The starting design is a 93-residue minibinder of three helices, and the modelling finds no settled way for it to sit on its target, a bacterial carbon monoxide dehydrogenase. Every structure and every verdict on binding here comes from computation, with no experiment behind it.

The target sequence, which may be a single domain: MKIEGAHDIPAPRQKVWEAFLDPERLRQAIPGCEKLEALGNDEFRAVMKIGVAAIKGTFEGKVRLADQKAPDSYRLAVEGSGGPGFVRGDTMITLSDIEGGGTRVAYNADVQVGGLIAGVGQRMLGGVSKMMADQFFGRMSQLLQGQG

The starting binder: MAEKIKEFLKEFYEYLAETMRKLAEENGAEEELKEELKKAKASKQLFDELWDYIMKTKSGVERENELFSLMLEFVFQMAELLEMLKQAIKEKQ

Computed backbone of the complex, before any changes:
């Protein structure tokens, strides 16, 4: 499954780069993320809550940043599993300046989904992934602006 | 984002129900479909109630996180029901 998009963040490219590599900002920006622990060597363990009130389970994963060319680009490798499924993704992320002082963040991801959740089909899972991306970038934009 | 998740839940439920109906029609599994659709409808009703609860009692980032978690649970439950229908069809044959 291929997912791509671009988002404009009204902040200088260096600040956007620093926020995207800051574990606490990442934890706050990732929808449903309860925990994001640094493991060293640009790896993180992520825990995401599934369900409400009576927690039904967790989805756990590993995130690795690779091929960093600060403040221009990096690759993001994701693996996760829990409940009835698993996810694996590889994303190229590129930052560029926008006329007027903002940053365009473009991503191109190759995502594999398996287990029972794969049965719901790529159209619906693509919708979930798009909502996650939109929320992530929206939160990052707010964190870079609203925390000042 | 709350509006987007709500629309996704509606669209996903309709997609799943249609997928289940098509699968049952192709395999003559009307009784098995009825059972699984009943569970799917009950699940949808519960998730609508939880949606309303979260919208009334939570705000900000907490609300968004809980709505996202609710969406994921709904997707997982529906995937399980579809698999149960597939298994019931297989055992019928």
């Amino acid at each position: 499954m291929k997912i791509e998009g671009a988002h404009d963040i009204p902040a200088p490219r260096q600040k956007v780069w620093e926020a995207f590599l800051d574990p606490e900002r990442l934890r706050q920006a990732i929808p449903g993320c309860e925990k994001l622990e640094a493991l060293g060597n640009d790896e993180f363990r992520a825990v995401m809550k599934i369900g409400v009130a009576a927690i039904k389970g967790t989805f756990e994963g590993k995130v690795r940043l690779a091929d960093q060319k600060a403040p221009d680009s990096y690759r993001l490798a994701v693996e996760g599993s829990g409940g009835p499924g698993f996810v694996r993704g590889d994303t190229m992320i590129t930052l560029s300046d926008i006329e007027g002082g903002g940053t365009r963040v473009a991503y191109n991801a190759d995502v594999q989904v398996g287990g029972l959740i794969a049965g719901v089909g790529q159209r619906m899972l693509g919708g979930v992934s798009k909502m996650m991306a939109d929320q992530f970038f929206g939160r990052m934009s707010q964190l870079l602006q609203g925390q000042g | 984002m709350a509006e987007k998740i709500k629309e996704f839940l509606k669209e996903f439920y309709e997609y799943l129900a249609e997928t289940m109906r098509k699968l049952a029609e192709e395999n003559g599994a009307e009784e098995e479909l009825k059972e699984e659709l009943k569970k799917a409808k009950a699940s949808k009703q519960l998730f609508d109630e939880l949606w309303d609860y979260i919208m009334k009692t939570k705000s900000g980032v907490e609300r968004e996180n809980e709505l996202f978690s609710l969406m994921l649970e709904f997707v997982f439950q529906m995937a399980e029901l579809l698999e149960m229908l597939k298994q019931a069809i297989k055992e019928k044959q």

Each mutant is made from the working design, the best so far, and is compared with it. Its swaps carry forward only if it ranks higher.

We begin with L72V and L82N, at two helix 3 leucines with no reliable contacts. Do these swaps compromise predicted binding? Yes, they do. The mutant also lacks a settled pose. Both swaps reduce hydrophobic surface, which may matter, but there are no contacts to confirm it.

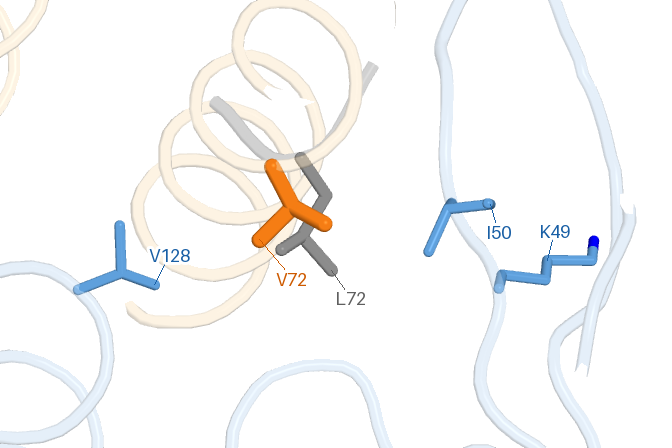
L72V beside target K49, I50 and V128, with the old side chain gray, the new one orange and target residues blue. Only one of the repeated predictions is pictured each time, with dashes for its possible hydrogen bonds; the text goes by what most predictions agree on, which may be fewer bonds.

Take E64Q and E66V, at helix 3 glutamates with no assigned partners. Is this a predicted improvement or a regression? A regression. Two negative charges are gone, but the binder's placement remains too uncertain to tell us why it suffers.

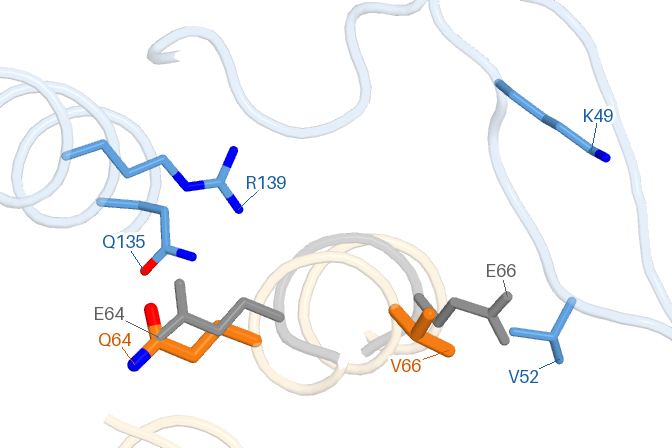
E64Q and E66V with target K49, V52, Q135 and R139.

K4N replaces a helix 1 lysine that has no dependable contact. How would you characterise the computed binding? About unchanged. N4 only grazes target M131, perhaps too lightly to matter, and the swap is not kept.

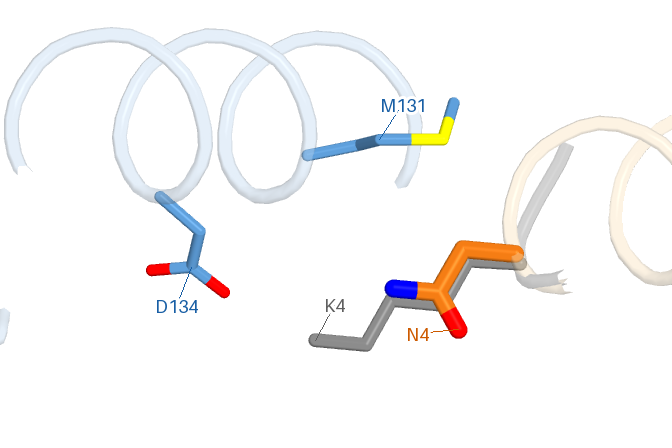
K4N with target M131 and D134.

F12W and M71V alter helices 1 and 3, where neither old residue has a defined partner. May I ask whether that is bad news for predicted binding? Yes, it is. One side chain grows and the other shrinks, yet no trustworthy pose emerges to explain the decline.

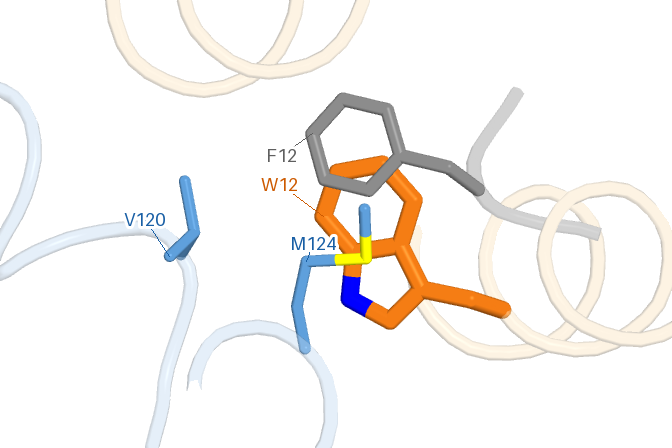
F12W with target V120 and M124.

Now consider E11V in helix 1 and S69Y in helix 3, again without established contacts. Do they compromise modelled binding? Yes. Tyrosine needs much more room than serine, but with the pose unresolved, crowding is only a guess.

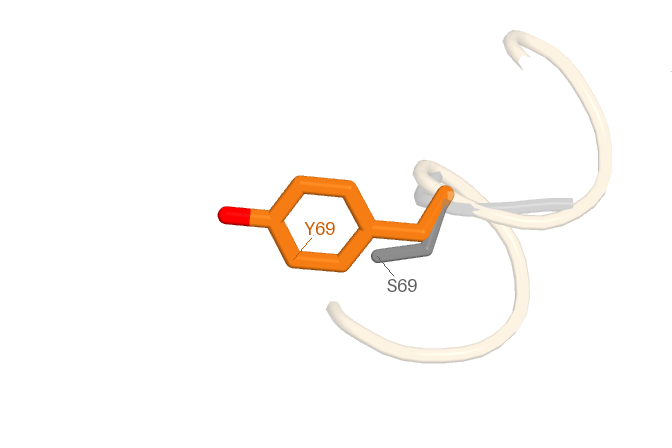
S69Y, with the old binder laid onto the new pose and no target residue close enough to draw.

F8E and F68I replace phenylalanines in helices 1 and 3, neither reliably placed against the target. Should we expect an improvement or a regression? The prediction is a regression. The mutant finds no firm seat either, and losing two aromatic rings plausibly leaves it less surface to bury.

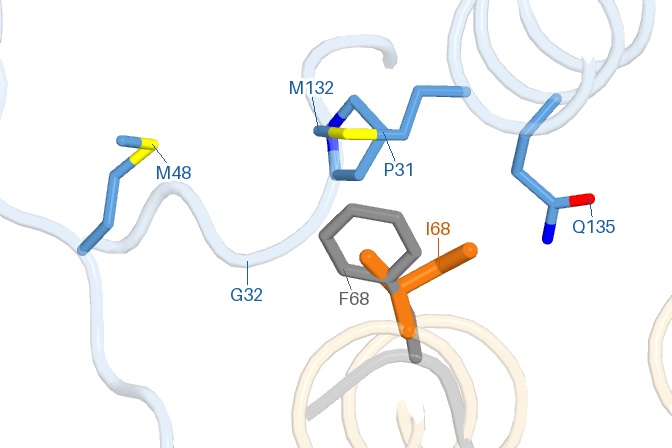
F68I with target P31, G32, M48, M132 and Q135.

At those same unplaced rings, try F8N with F68I. What becomes of predicted binding? It is impaired, and the pose stays uncertain. Asparagine is neutral, so a negative charge at binder position 8 cannot explain both results. Either missing ring could be responsible.

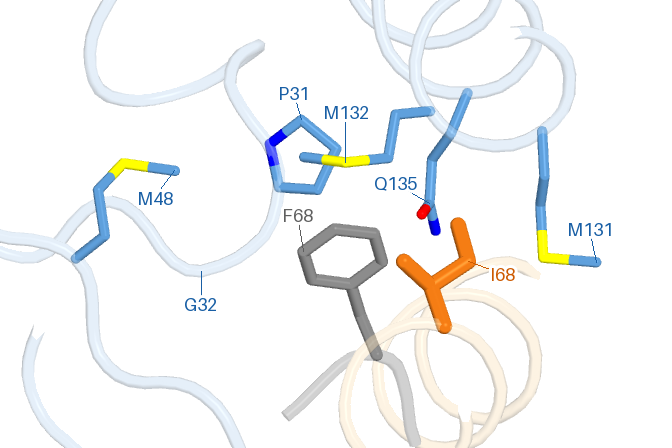
F68I with target P31, G32, M48, M131, M132 and Q135.

A79Y changes a helix 3 alanine with no clear target neighbour. Is that bad news for computed binding? Yes, so the starting sequence remains our working design. The larger side chain may be hard to accommodate, though no dependable pose shows this.

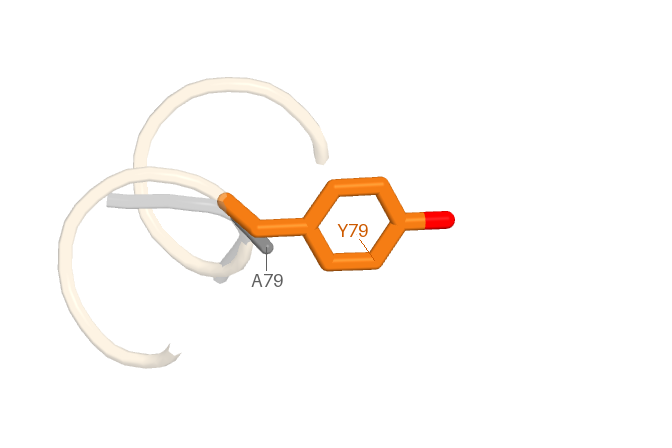
A79Y, with the old binder overlaid on the new pose and no target residue within drawing range.

Next come L16M in helix 1 and L72Y in helix 3, at leucines without settled contacts. Do they compromise predicted binding? No, they improve it greatly, and this becomes the working design.

The binder now has a defined pose. Its Y72 lies against target M48, I50 and M132 and hydrogen-bonds to the backbone of target P31, while its M16 just brushes target V120. Tyrosine seems suited to a greasy site with a polar backbone group within reach. The contacts point toward Y72, but this pair cannot tell us how to divide the credit.

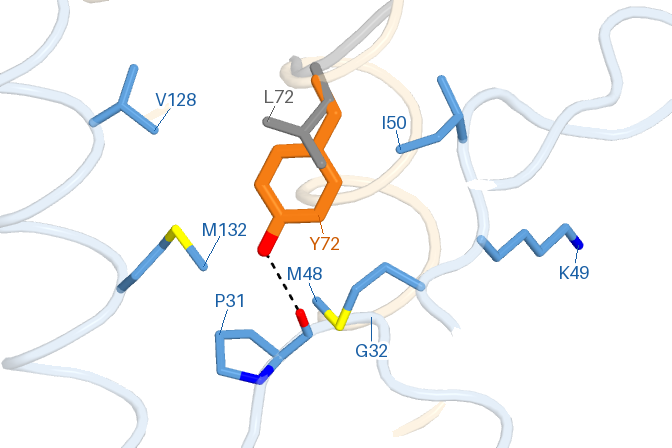
L72Y among target P31, G32, M48, K49, I50, V128 and M132.

Binder F8 now rests on target V128 and M131. Is F8E an improvement or a regression in the modelling? A large regression. The settled pose disappears, probably because a charged carboxylate is a poor substitute for a ring against valine and methionine.

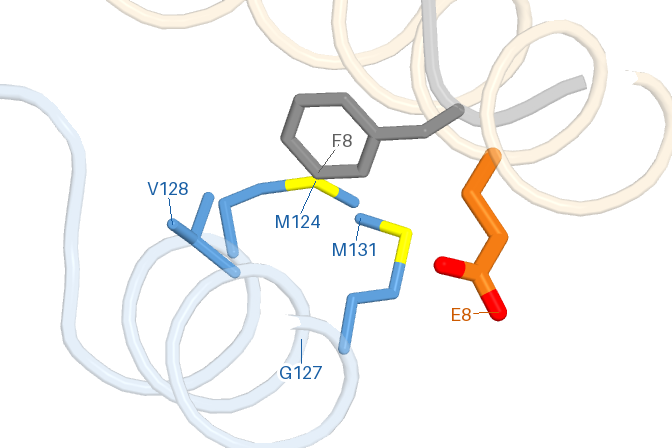
F8E, with the mutant laid onto the earlier design's pose, beside target M124, G127, V128 and M131.

Binder E64 hydrogen-bonds to target Q135 and forms a salt bridge with target R139. How would you describe predicted binding after E64K? Severely impaired. K64 holds no steady contact, and the binder sits differently. The likely cause is charge reversal, which turns attraction to the arginine into repulsion.

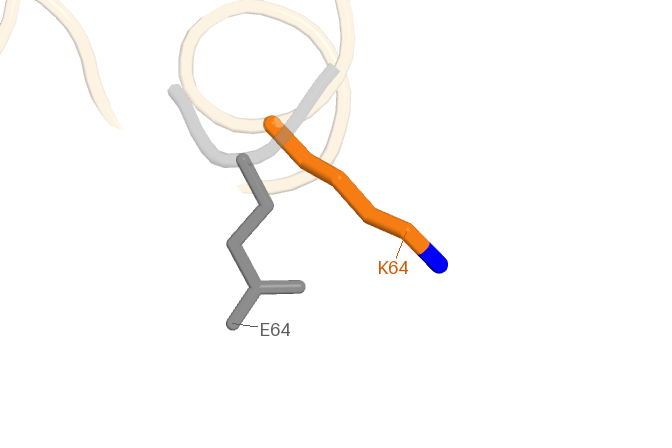
E64K, with the old binder superposed on the new pose and no target residue near enough to show.

Binder E73, in helix 3, leans on target I50, G51 and I55. Would you call E73S bad news for predicted binding? No, it is good news, and the swap joins the working design.

S73 hydrogen-bonds to the backbone of target I50. Meanwhile binder L50 and E66 lose touch with target V52, and binder S69 loses its backbone hydrogen bond to target G51. A gain despite these losses suggests that this largely nonpolar loop prefers a small neutral neighbour to a charged one.

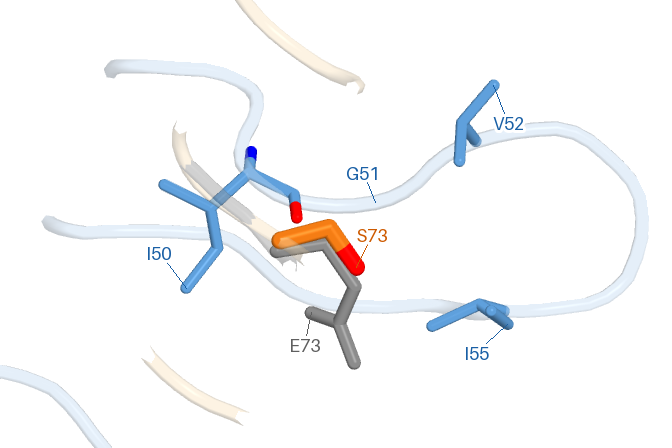
E73S with target I50, G51, V52 and I55.

Binder F12 touches target V120 and M124, and binder F68 nestles among target P31, M131, M132 and Q135. Do F12Q and F68R compromise computed binding? Yes, severely. The pose changes, and neither new residue keeps a stable contact. Polar side chains probably suit these mostly hydrophobic patches poorly, though we cannot separate the two effects.

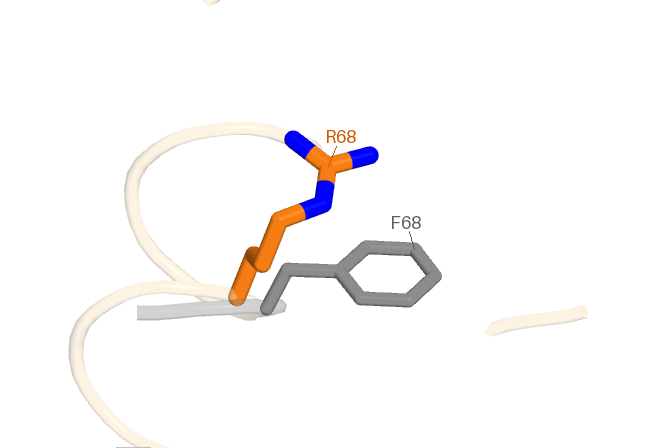
F68R, with the old binder laid onto the new pose and no target residue close enough to appear.

Binder N65, in helix 3, hydrogen-bonds to target R139 and the backbone of target G32, while binder L82 covers target G119. Is N65L with L82S a predicted improvement or a regression? A large regression. No reliable pose remains. Leucine's side chain cannot make those hydrogen bonds, and serine offers little packing surface, so either swap could be to blame.

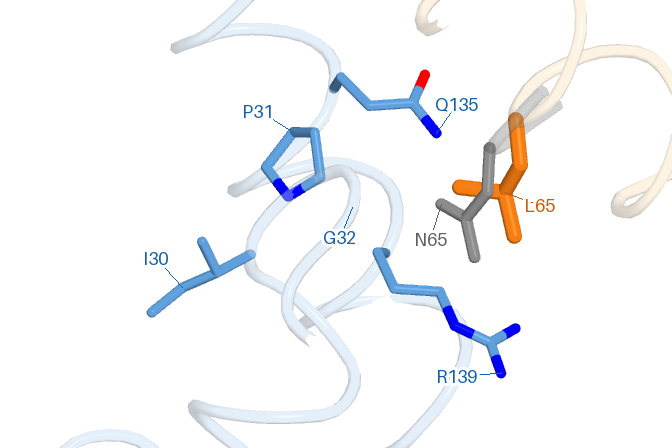
N65L with target I30, P31, G32, Q135 and R139.

Return to binder Y72, hydrogen-bonded to the backbone of target P31 and pressed against target M48, I50 and M132. What does Y72F do to modelled binding? It impairs it.

F72 meets target I50, V128 and M132, but the P31 bond and M48 contact are gone, as is the bond from binder S73 to target I50. Only a hydroxyl has been removed, so we can infer that it contributes beyond the ring, perhaps by holding the helix in register with the target's loops.

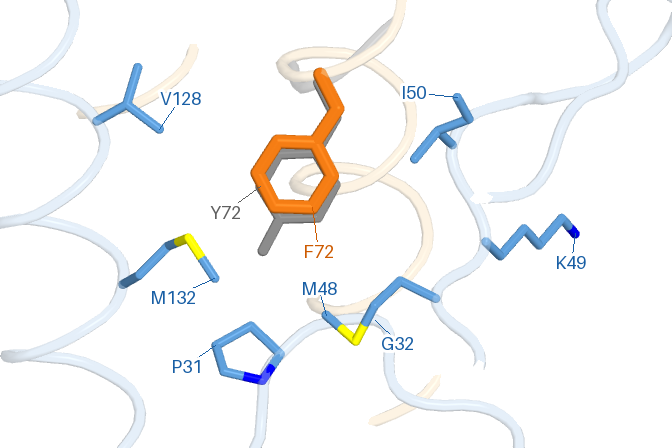
Y72F among target P31, G32, M48, K49, I50, V128 and M132.

In helix 3, binder V75 contacts target V120, and binder E83 contacts target L116. Are V75I and E83G bad news for predicted binding? Neither good nor bad, so they are not kept. I75 meets target V128 instead, G83 scarcely reaches L116, and binder S73 gains packing against target I50. Small gains and losses may cancel.

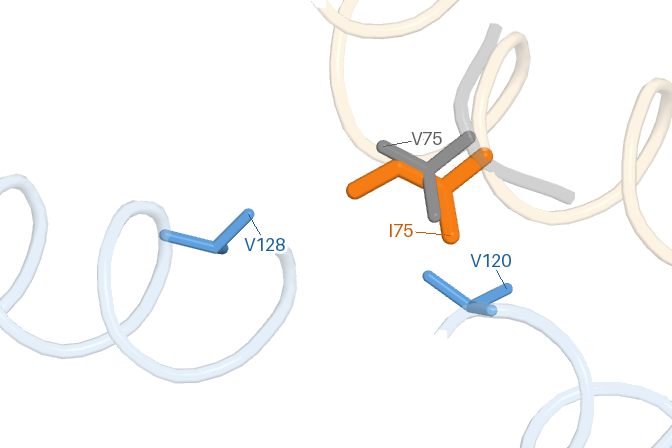
V75I with target V120 and V128.

In the working design, which now carries S73, binder F8 spans target M124, V128 and M131. Does F8E compromise predicted binding in this setting? Yes, greatly.

Of those partners, E8 retains only M131. Binder I5 gains contact with target M131, binder E66 trades a salt bridge with target K49 for packing against V52, and binder S69 regains its backbone bond to target G51. Binder F47 and L70 lose target I55 and V52, respectively. The rearrangement apparently cannot make up for a charge replacing a ring on a hydrophobic helix face.

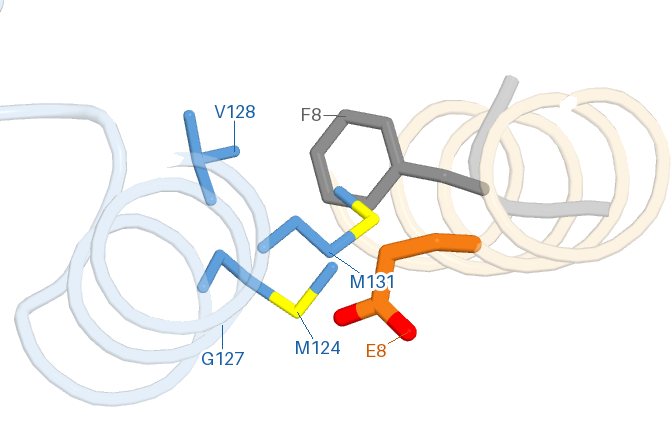
F8E with target M124, G127, V128 and M131.

Binder F12 lies against target V120 and M124, and binder F47, in helix 2, against target I55. Is F12L with F47H a computed improvement or a regression? An improvement, and both swaps are kept.

L12 touches only M124, and H47 still meets I55. Binder L46 and L50 now also reach target I55, and binder E66 reaches target V52, while binder S73 loses its hydrogen bond to target I50. The smaller side chains may let helix 2 settle against the target's loop, but neither swap can be credited alone.

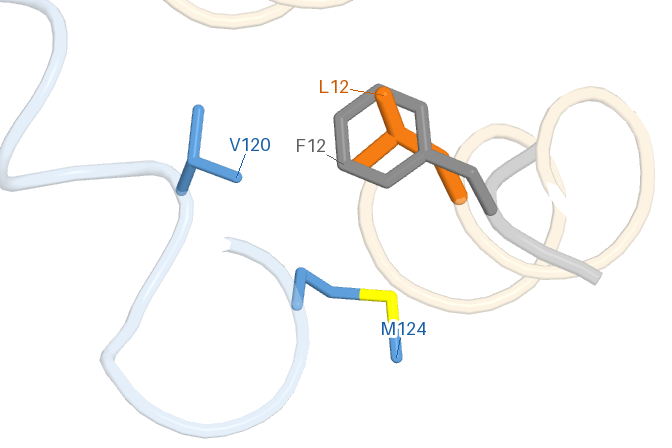
F12L with target V120 and M124.

This mutant is the best of the series. It carries F12L, L16M, F47H, L72Y and E73S, ranks far above the start, and has a confidently predicted interface.

Its sequence: MAEKIKEFLKELYEYMAETMRKLAEENGAEEELKEELKKAKASKQLHDELWDYIMKTKSGVERENELFSLMYSFVFQMAELLEMLKQAIKEKQ

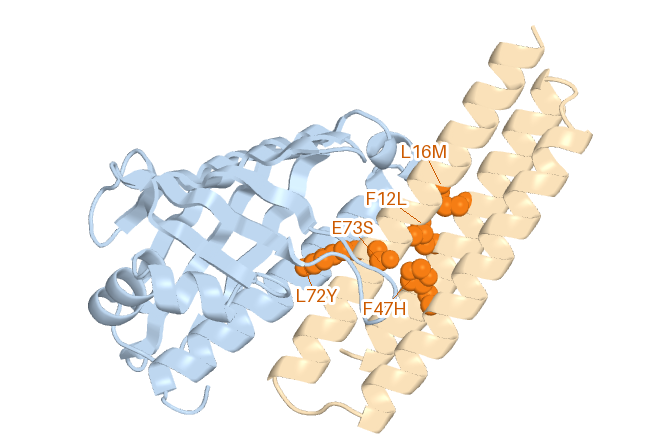
The whole final complex, with the target pale blue, the binder pale orange and side chains that differ from the start as orange spheres.

So what does this target want from a binder? The predictions favor a broad hydrophobic face with a few well-placed polar groups, carried mainly by helix 3. At binder position 72 they prefer tyrosine, whose ring fits among target M48, I50 and M132 while its hydroxyl reaches the backbone of P31. Binder F68 supplies a neighbouring ring, although it is only ever changed alongside another residue. Binder M71, F76, A79 and L82 extend that face in the final model, with their individual contributions unresolved.

At the polar edge, the predictions favor an acidic residue at binder position 64, facing target Q135 and R139, and probably a hydrogen-bonding side chain such as asparagine at 65. On helix 1 they favor phenylalanine at 8, against target M124, V128 and M131, while leucine serves at 12 when paired with H47. Beside the target loop from I50 to I55, they favor nonpolar packing from helix 2 and a small neutral serine at binder position 73, whose hydrogen bond appears dispensable.

The changes to avoid, by these predictions, are a negative charge at binder position 8, a positive charge at 64 and loss of the hydroxyl at 72. The paired swaps also warn against making 12 and 68 polar together, and against giving up the hydrogen bonds at 65 along with the leucine at 82.